# Side-chain replacements in a nanobody against a TfoX domain protein

The target was a TfoX domain containing protein from Methylococcaceae.

Target sequence: MLSAKSPFKLSVTGEFINYLLDVLEPLGVIRHRRLFGGAGLYYDGKQFAILMDNRLYLVTDDTTRSSFERHGMLPFSYQTKRGRVLLKRYYEVPEDVMADPALLPVWARHAVNVASASAPAGRKRGKFVAGFGVT

Starting nanobody, numbered sequentially along the chain: QVQLVESGGGLVQAGGSLRLSCGASGTIIGIYLMGWYRQASGKQRELVASIGTRGRTKYADSVKGRFTISRDNAKNTVYLQMNSLKPEDTAVYYCKAIRYRRGGDLDYWGQGTQVTVSS

In silico complex, binder last:
């Protein structure tokens, strides 16, 4: 991802970010930060989502991942000079979930819970979160 | 396919009020933003107000405190209450909807409704 070197072609729109902040407001205070032309979403200092190409990817664990896989969703990946990197914990949210403002917060709550169960904020997180969510 | 139908435009004296309506029909699942843009003769179309699925609003500075956007989810309709109208508000007002699609959203526009504010 080249957003730092080609900043004028953002992969997510401001409208899309604002939609997510609006629909996810029941979760509490959500922060966002620009990452590689997309964005990361954070709750209580812990990243729980990646936004790229107007798609939402949520952090998963062994208990939540199967719901994404049953919908045919794949993990987040991006291309580097040394090959494609997979962030195996982050899965794309299915389109029917994205389109349902009652259902999307439920899926996002599970991701917030997964992120909260990880290492405390301000300490080294697992390589999956640190590998993408750090600028 | 989304259709947007605006109504409520017209001629009004400065200081008066109008209420615009925009009804959405068709494939409305996934619409996450609706709003109003306006275009005065010879000028670029500009955002007036927008509203998200949970009611978060955004307004152009020139209309804050005078215009109020609202949404009736049961009717799939958004409204723009325009108070304290000024001649500068004269424009064609367009309804816009953004529907989610993976990889790039879909924008839909209404046909527009004329608002004319006389001195």
């Amino acid at each position: 991802m080249l957003s730092a070197k080609s900043p004028f072609k953002l992969s997510v729109t401001g409208e899309f970010i604002n939609y997510l902040l609006d629909v996810l407001e029941p979760l509490g205070v959500i922060r966002h930060r620009r990452l590689f032309g997309g964005a990361g979403l954070y709750y209580d200092g812990k990243q729980f989502a990646i936004l790229m190409d107007n798609r939402l990817y949520l952090v998963t664990d062994d208990t939540t991942r199967s719901s994404f896989e049953r919908h045919g969703m794949l993990p987040f990946s991006y291309q580097t000079k040394r090959g494609r990197v997979l962030l195996k914990r982050y899965y794309e949210v299915p389109e029917d979930v994205m389109a349902d403002p009652a259902l999307l917060p439920v899926w996002a709550r599970h991701a917030v819970n997964v992120a909260s169960a990880s290492a405390p904020a301000g300490r080294k997180r697992g390589k999956f979160v640190a590998g993408f969510g750090v600028t | 396919q989304v259709q947007l139908v605006e109504s409520g435009g017209g001629l009004v004296q400065a200081g008066g009020s109008l209420r615009l309506s925009c009804g959405a029909s068709g494939t409305i699942i996934g619409i996450y933003l609706m709003g109003w843009y306006r275009q005065a003769s010879g000028k670029q179309r500009e955002l007036v107000a927008s509203i998200g699925t949970r009611g978060r609003t955004k307004y152009a500075d020139s209309v804050k405190g005078r215009f109020t956007i609202s949404r009736d989810n049961a009717k799939n309709t958004v409204y723009l209450q325009m108070n304290s109208l000024k001649p500068e508000d004269t424009a064609v007002y367009y309804c816009k909807a953004i529907r989610y699609r993976r990889g790039g959203d879909l924008d839909y526009w209404g046909q527009g409704t004329q608002v004319t504010v006389s001195s």

Nothing was measured in a laboratory, and every structure and effect below came from computational prediction.

1. Replacing Y with F at position 100, in CDR3, was predicted to weaken binding. In the parent, Y100 lay against the target's F16, E95 and M98 and hydrogen-bonded to the backbone of target N54. Phenylalanine lacks the hydroxyl for that bond, but the mutant could not be placed reliably, so the cause remained uncertain.

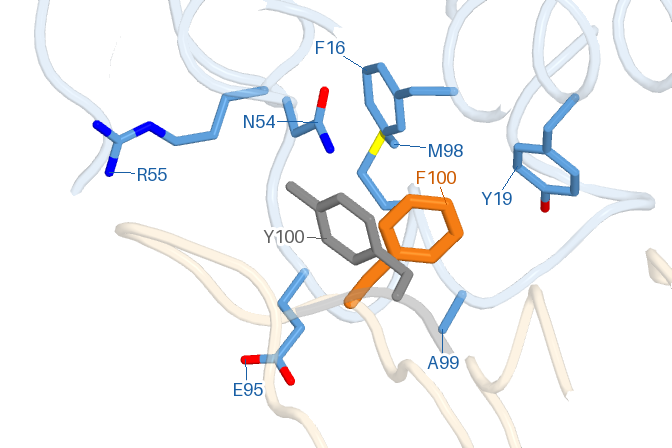
Y to F at position 100 near target F16, N54, E95 and M98, with the old side chain gray, the new one orange and target residues blue. Dashes in these pictures mark polar contacts in a single prediction; the discussion ignores those that don't recur across predictions.

2. With R to D at position 54, in CDR2, the mutant was expected to be a much weaker binder. R54 had hydrogen-bonded to target D22 and rested against D22, V23 and P26. No dependable complex emerged, though an aspartate would plausibly be repelled by the target's acidic D22 and E25.

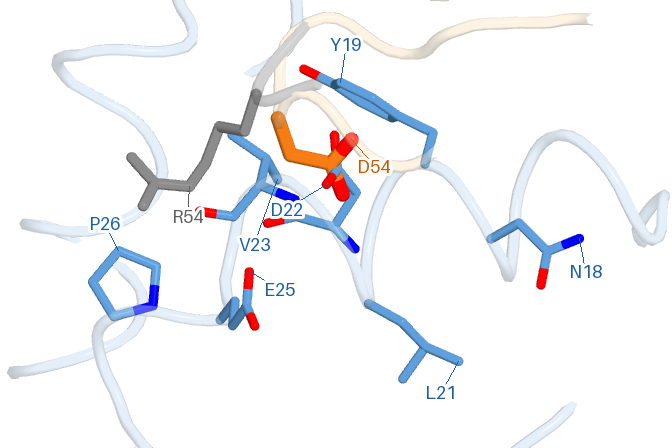
R to D at position 54, laid onto the parent's pose beside target D22, V23, E25 and P26.

3. Combining R to D at position 54 with R to K at position 102 also underperformed badly in silico. The parent's R102, in CDR3, formed a salt bridge with target E92 and touched E95. Lysine kept the charge, but its effect could not be judged, since the aspartate alone had already left the binding geometry unresolved.

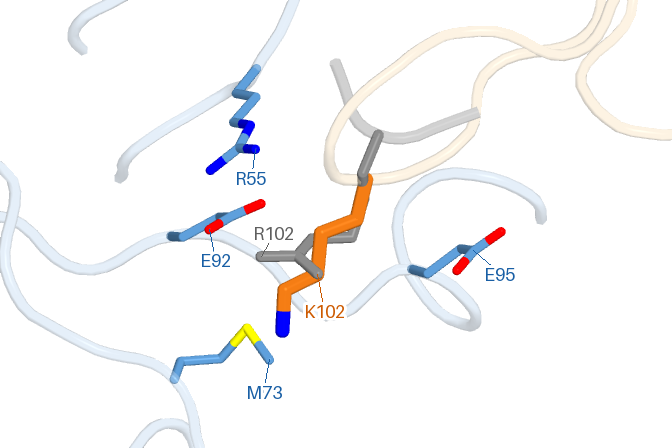
R to K at position 102 near target R55, E92 and E95.

4. The replacement of K with D at position 58, in CDR2, was predicted to strengthen binding, and this mutant became the parent. K58 had made no consistent contact, and D58 only grazed target N18. The binder's R56 gained contact with target L21, while its residues 54, 100 and 103 each lost a hydrogen bond to the target backbone. These changes offered no clear explanation for the gain.

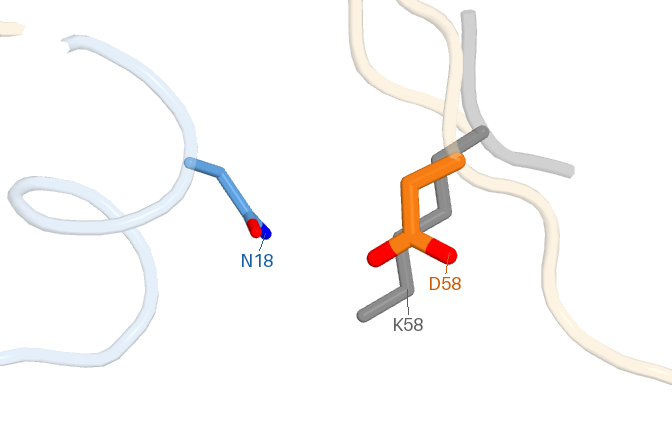
K to D at position 58 near target N18.

5. Changing D to E at position 58 left predicted binding about the same. Both acids merely brushed target N18, suggesting that side-chain length mattered little at this edge of the interface. The parent kept D58.

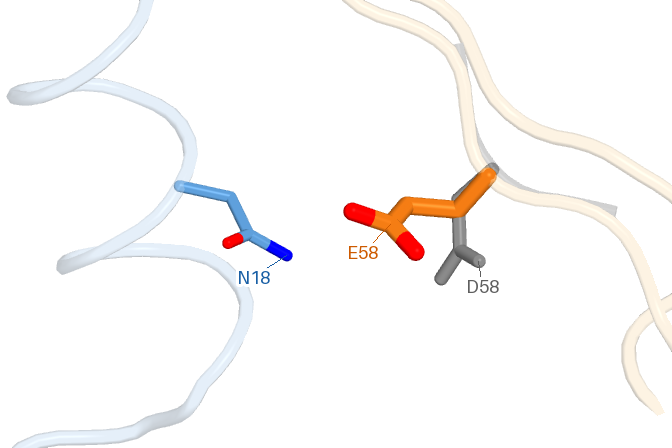
D to E at position 58 near target N18.

6. A mutant carrying L to E at position 33, R to V at 54, Y to F at 100 and G to R at 103 was expected to bind far more weakly. Its placement was uncertain, and no single replacement could be blamed. L33, in CDR1, had packed against target E15, so glutamate risked repulsion there. Valine gave up R54's salt bridge to target E25, and arginine put a positive charge where G103 had skimmed target R55.

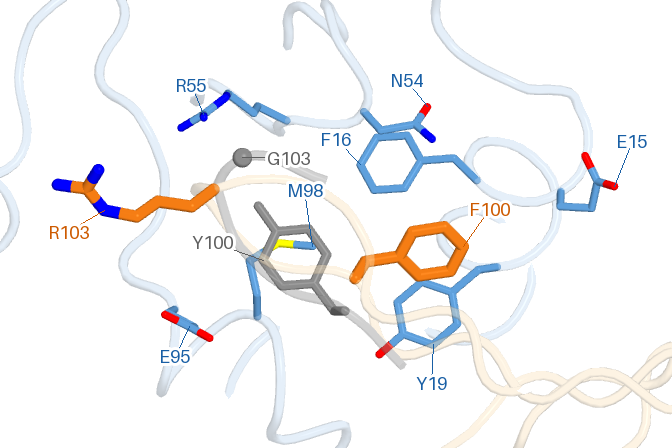
Y to F at position 100 and G to R at 103, with target F16, N54, R55 and E95.

7. R to F at position 102 was predicted to weaken binding greatly. The ring lay against target R55, M73, E92, P94 and E95, and its backbone hydrogen-bonded to E95, but the salt bridge to E92 was gone. Charge pairing was apparently worth more than broader packing on this acidic patch, even with the positive target R55 nearby.

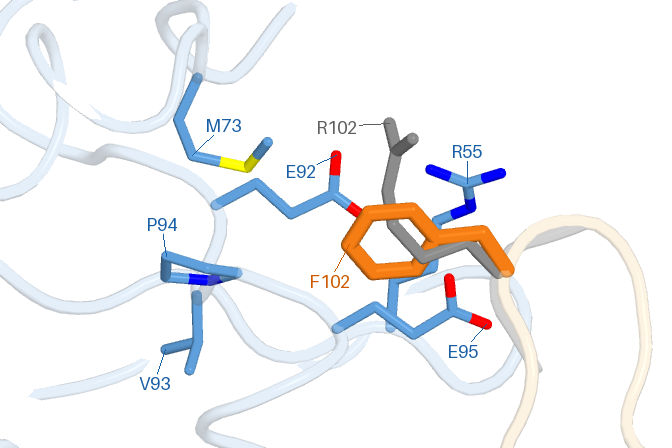
R to F at position 102 among target R55, M73, E92, P94 and E95.

8. Together, G to S at position 55 and Y to F at 100 outperformed the parent in silico, and both were carried forward. In CDR2, S55 made a backbone hydrogen bond to target D22, which glycine had scarcely reached. The nanobody shifted, and F100 settled on the helix bearing target E15, F16 and Y19, leaving E95 and M98. The binder's L33 gained contact with Y19, while its Y32 lost F16 and Y19. Because phenylalanine alone had been unfavorable earlier, serine was the likelier contributor, though this mutant did not separate them.

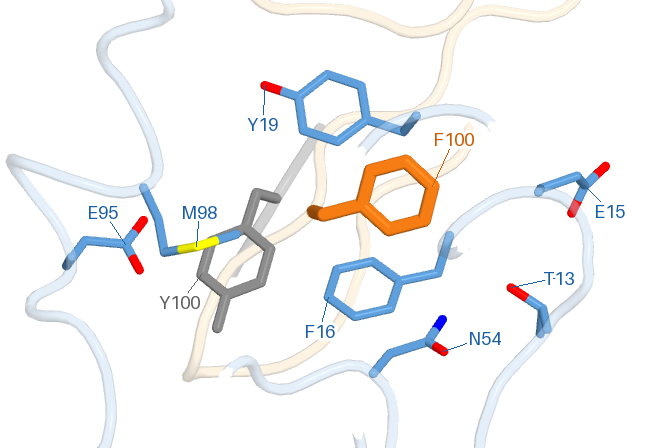
Y to F at position 100, with target E15, F16, Y19, E95 and M98.

9. Making G to D at position 52, R to W at 54, K to R at 96 and D to Q at 105 at once was predicted to weaken binding severely. No trustworthy complex was obtained. G52 had lain just beside target D22, an awkward site for another acid, and tryptophan may have been too bulky at 54. In CDR3, the replacements also altered K96's salt bridge partner role with target E15 and the side chain that had hydrogen-bonded to target N54. Their individual effects were unknown.

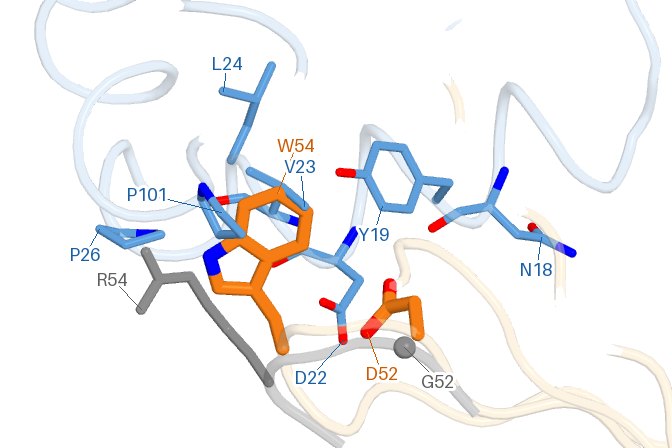
R to W at position 54 and G to D at 52, laid onto the parent's pose near target Y19, D22, V23 and P26.

10. On its own, R to V at position 54 gave a mutant expected to be a weaker binder. Valine preserved the backbone hydrogen bond to target D22 and the packing on D22 and V23. It lost arginine's contact with P26 and hydrogen bonds to the backbones of V23 and P101, and the binder's R102 came away from target E95. The shorter reach may have been costly in this particular setting.

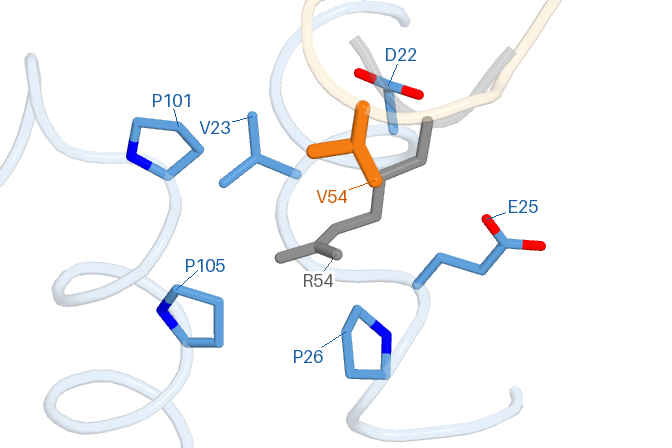
R to V at position 54 near target D22, V23, P26 and P101.

11. Predicted binding weakened sharply with G to L at position 103. This CDR3 glycine had no persistent target contact, and the mutant adopted no convincing position. An effect on loop shape was possible, but the contacts did not account for the result.

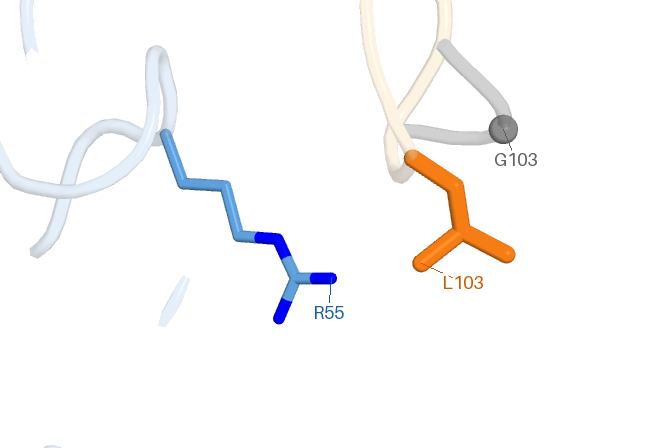
G to L at position 103 near target R55.

12. Pairing R to V at position 54 with G to L at 103 performed about as well as the parent in silico, and neither was kept. V54 still held target D22, L103 lightly touched target E95, and the binder's R56 gained packing on target N18. Each replacement had been unfavorable alone, so their effects were not additive, for reasons these small contact changes left unclear.

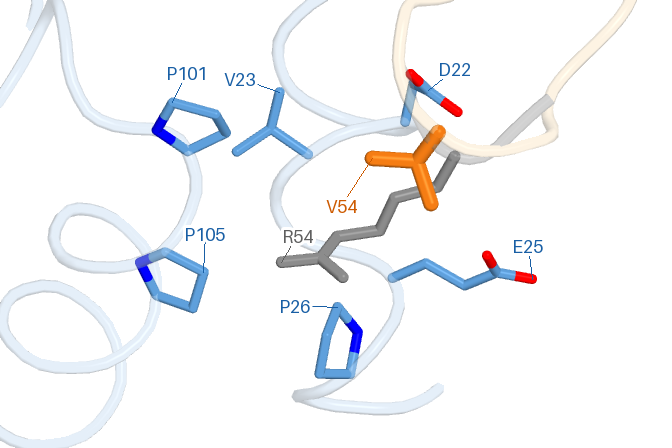
R to V at position 54 in the double mutant, near target D22, V23 and P26.

13. The mutant with L to F at position 33, T to V at 53, R to V at 54 and F to W at 100 was expected to be a stronger binder, and it became the parent. The nanobody shifted again. W100 took up the site once held by tyrosine, against target F16, E95 and M98, and hydrogen-bonded to the backbone of target N54, as an indole NH can and a phenyl ring cannot. V53 traded threonine's side-chain bond to target D22 for nonpolar contact with Y19 and P101, while V54 lay on D22 and V23. F33 kept target E15 but not Y19, and the binder's Y32 now covered E15, F16 and Y19. The credit belonged to the combination.

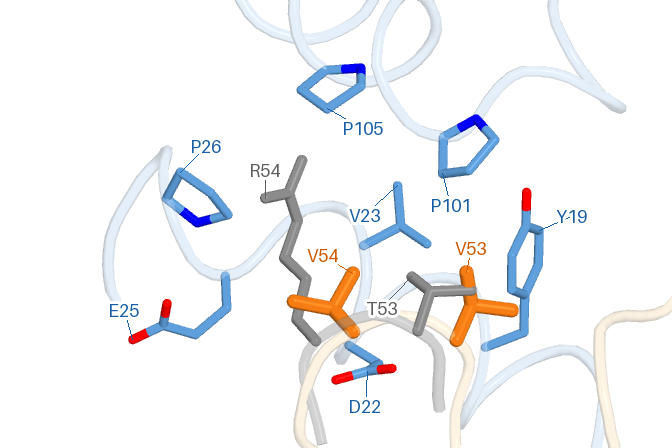
R to V at position 54 and T to V at 53 beside target Y19, D22, V23 and P101.

14. Reverting S to G at position 55 was predicted to weaken binding. S55 had bonded to target D22 through both its backbone and its hydroxyl, whereas glycine made no lasting contact. The binder's V53 and V54 also lost their backbone bonds to D22, suggesting that serine helped hold the whole turn around this carboxylate.

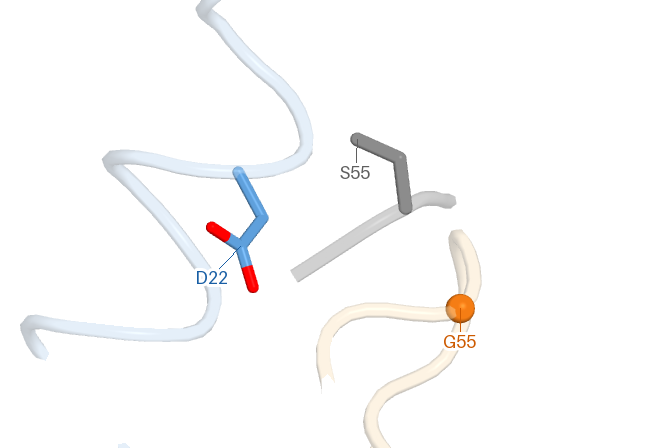
S to G at position 55 beside target D22.

15. S to G at position 55 together with W to F at 100 underperformed the parent by a wide margin in silico. G55 retained a backbone bond to target D22, but the binder's R56 lost its hold on target N18. F100 moved to target E15, F16 and Y19, giving up E95, M98 and the bond to N54. The larger loss than with glycine alone suggested that tryptophan suited this site better than phenylalanine.

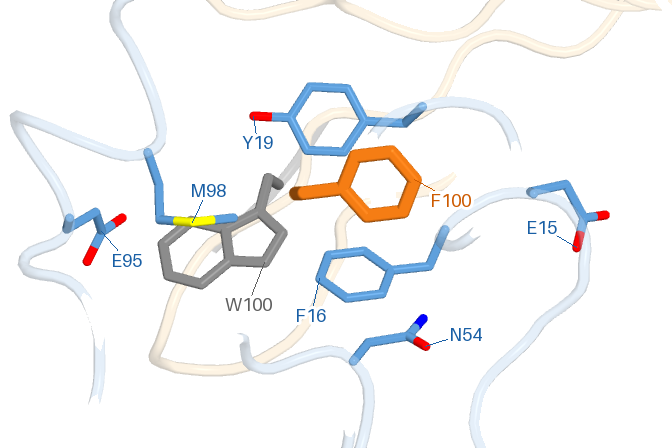
W to F at position 100, with target F16, Y19, N54, E95 and M98.

The best design was mutant 13, predicted to bind far more strongly than the starting nanobody and modelled with a confident interface.

Final sequence: QVQLVESGGGLVQAGGSLRLSCGASGTIIGIYFMGWYRQASGKQRELVASIGVVSRTDYADSVKGRFTISRDNAKNTVYLQMNSLKPEDTAVYYCKAIRWRRGGDLDYWGQGTQVTVSS

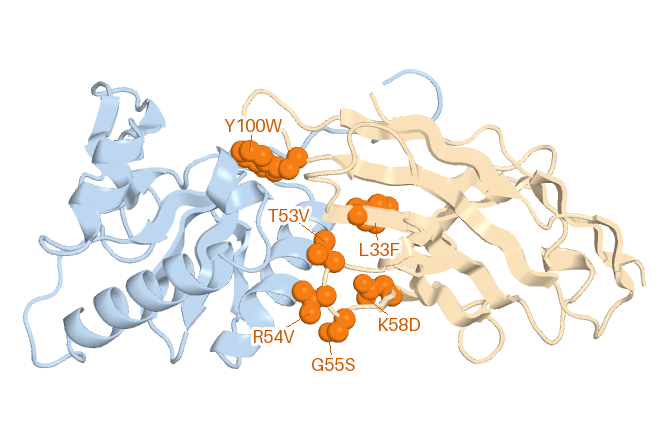
The final complex, with the target pale blue, the binder pale orange and side chains that differ from the start shown as orange spheres.

The predictions favored a CDR2 turn, binder positions 53 to 56, that offered backbone hydrogen bonds to target D22, with serine at 55 adding a hydroxyl. Valines at 53 and 54 suited target Y19, V23 and P101, but only within the final combination. The binder's Y32, F33 and I98 packed along the helix around target E15. In CDR3, the models preferred a large aromatic hydrogen-bond donor at 100, reaching target F16, M98 and the N54 backbone, and arginine at 102 to pair with target E92. Either acid served at the peripheral position 58. The predictions argued against an acid at 54, phenylalanine at 102, a return to glycine at 55, and leucine at 103 on its own. They also favored judging replacements in context, since several that fared poorly alone were tolerated in combination.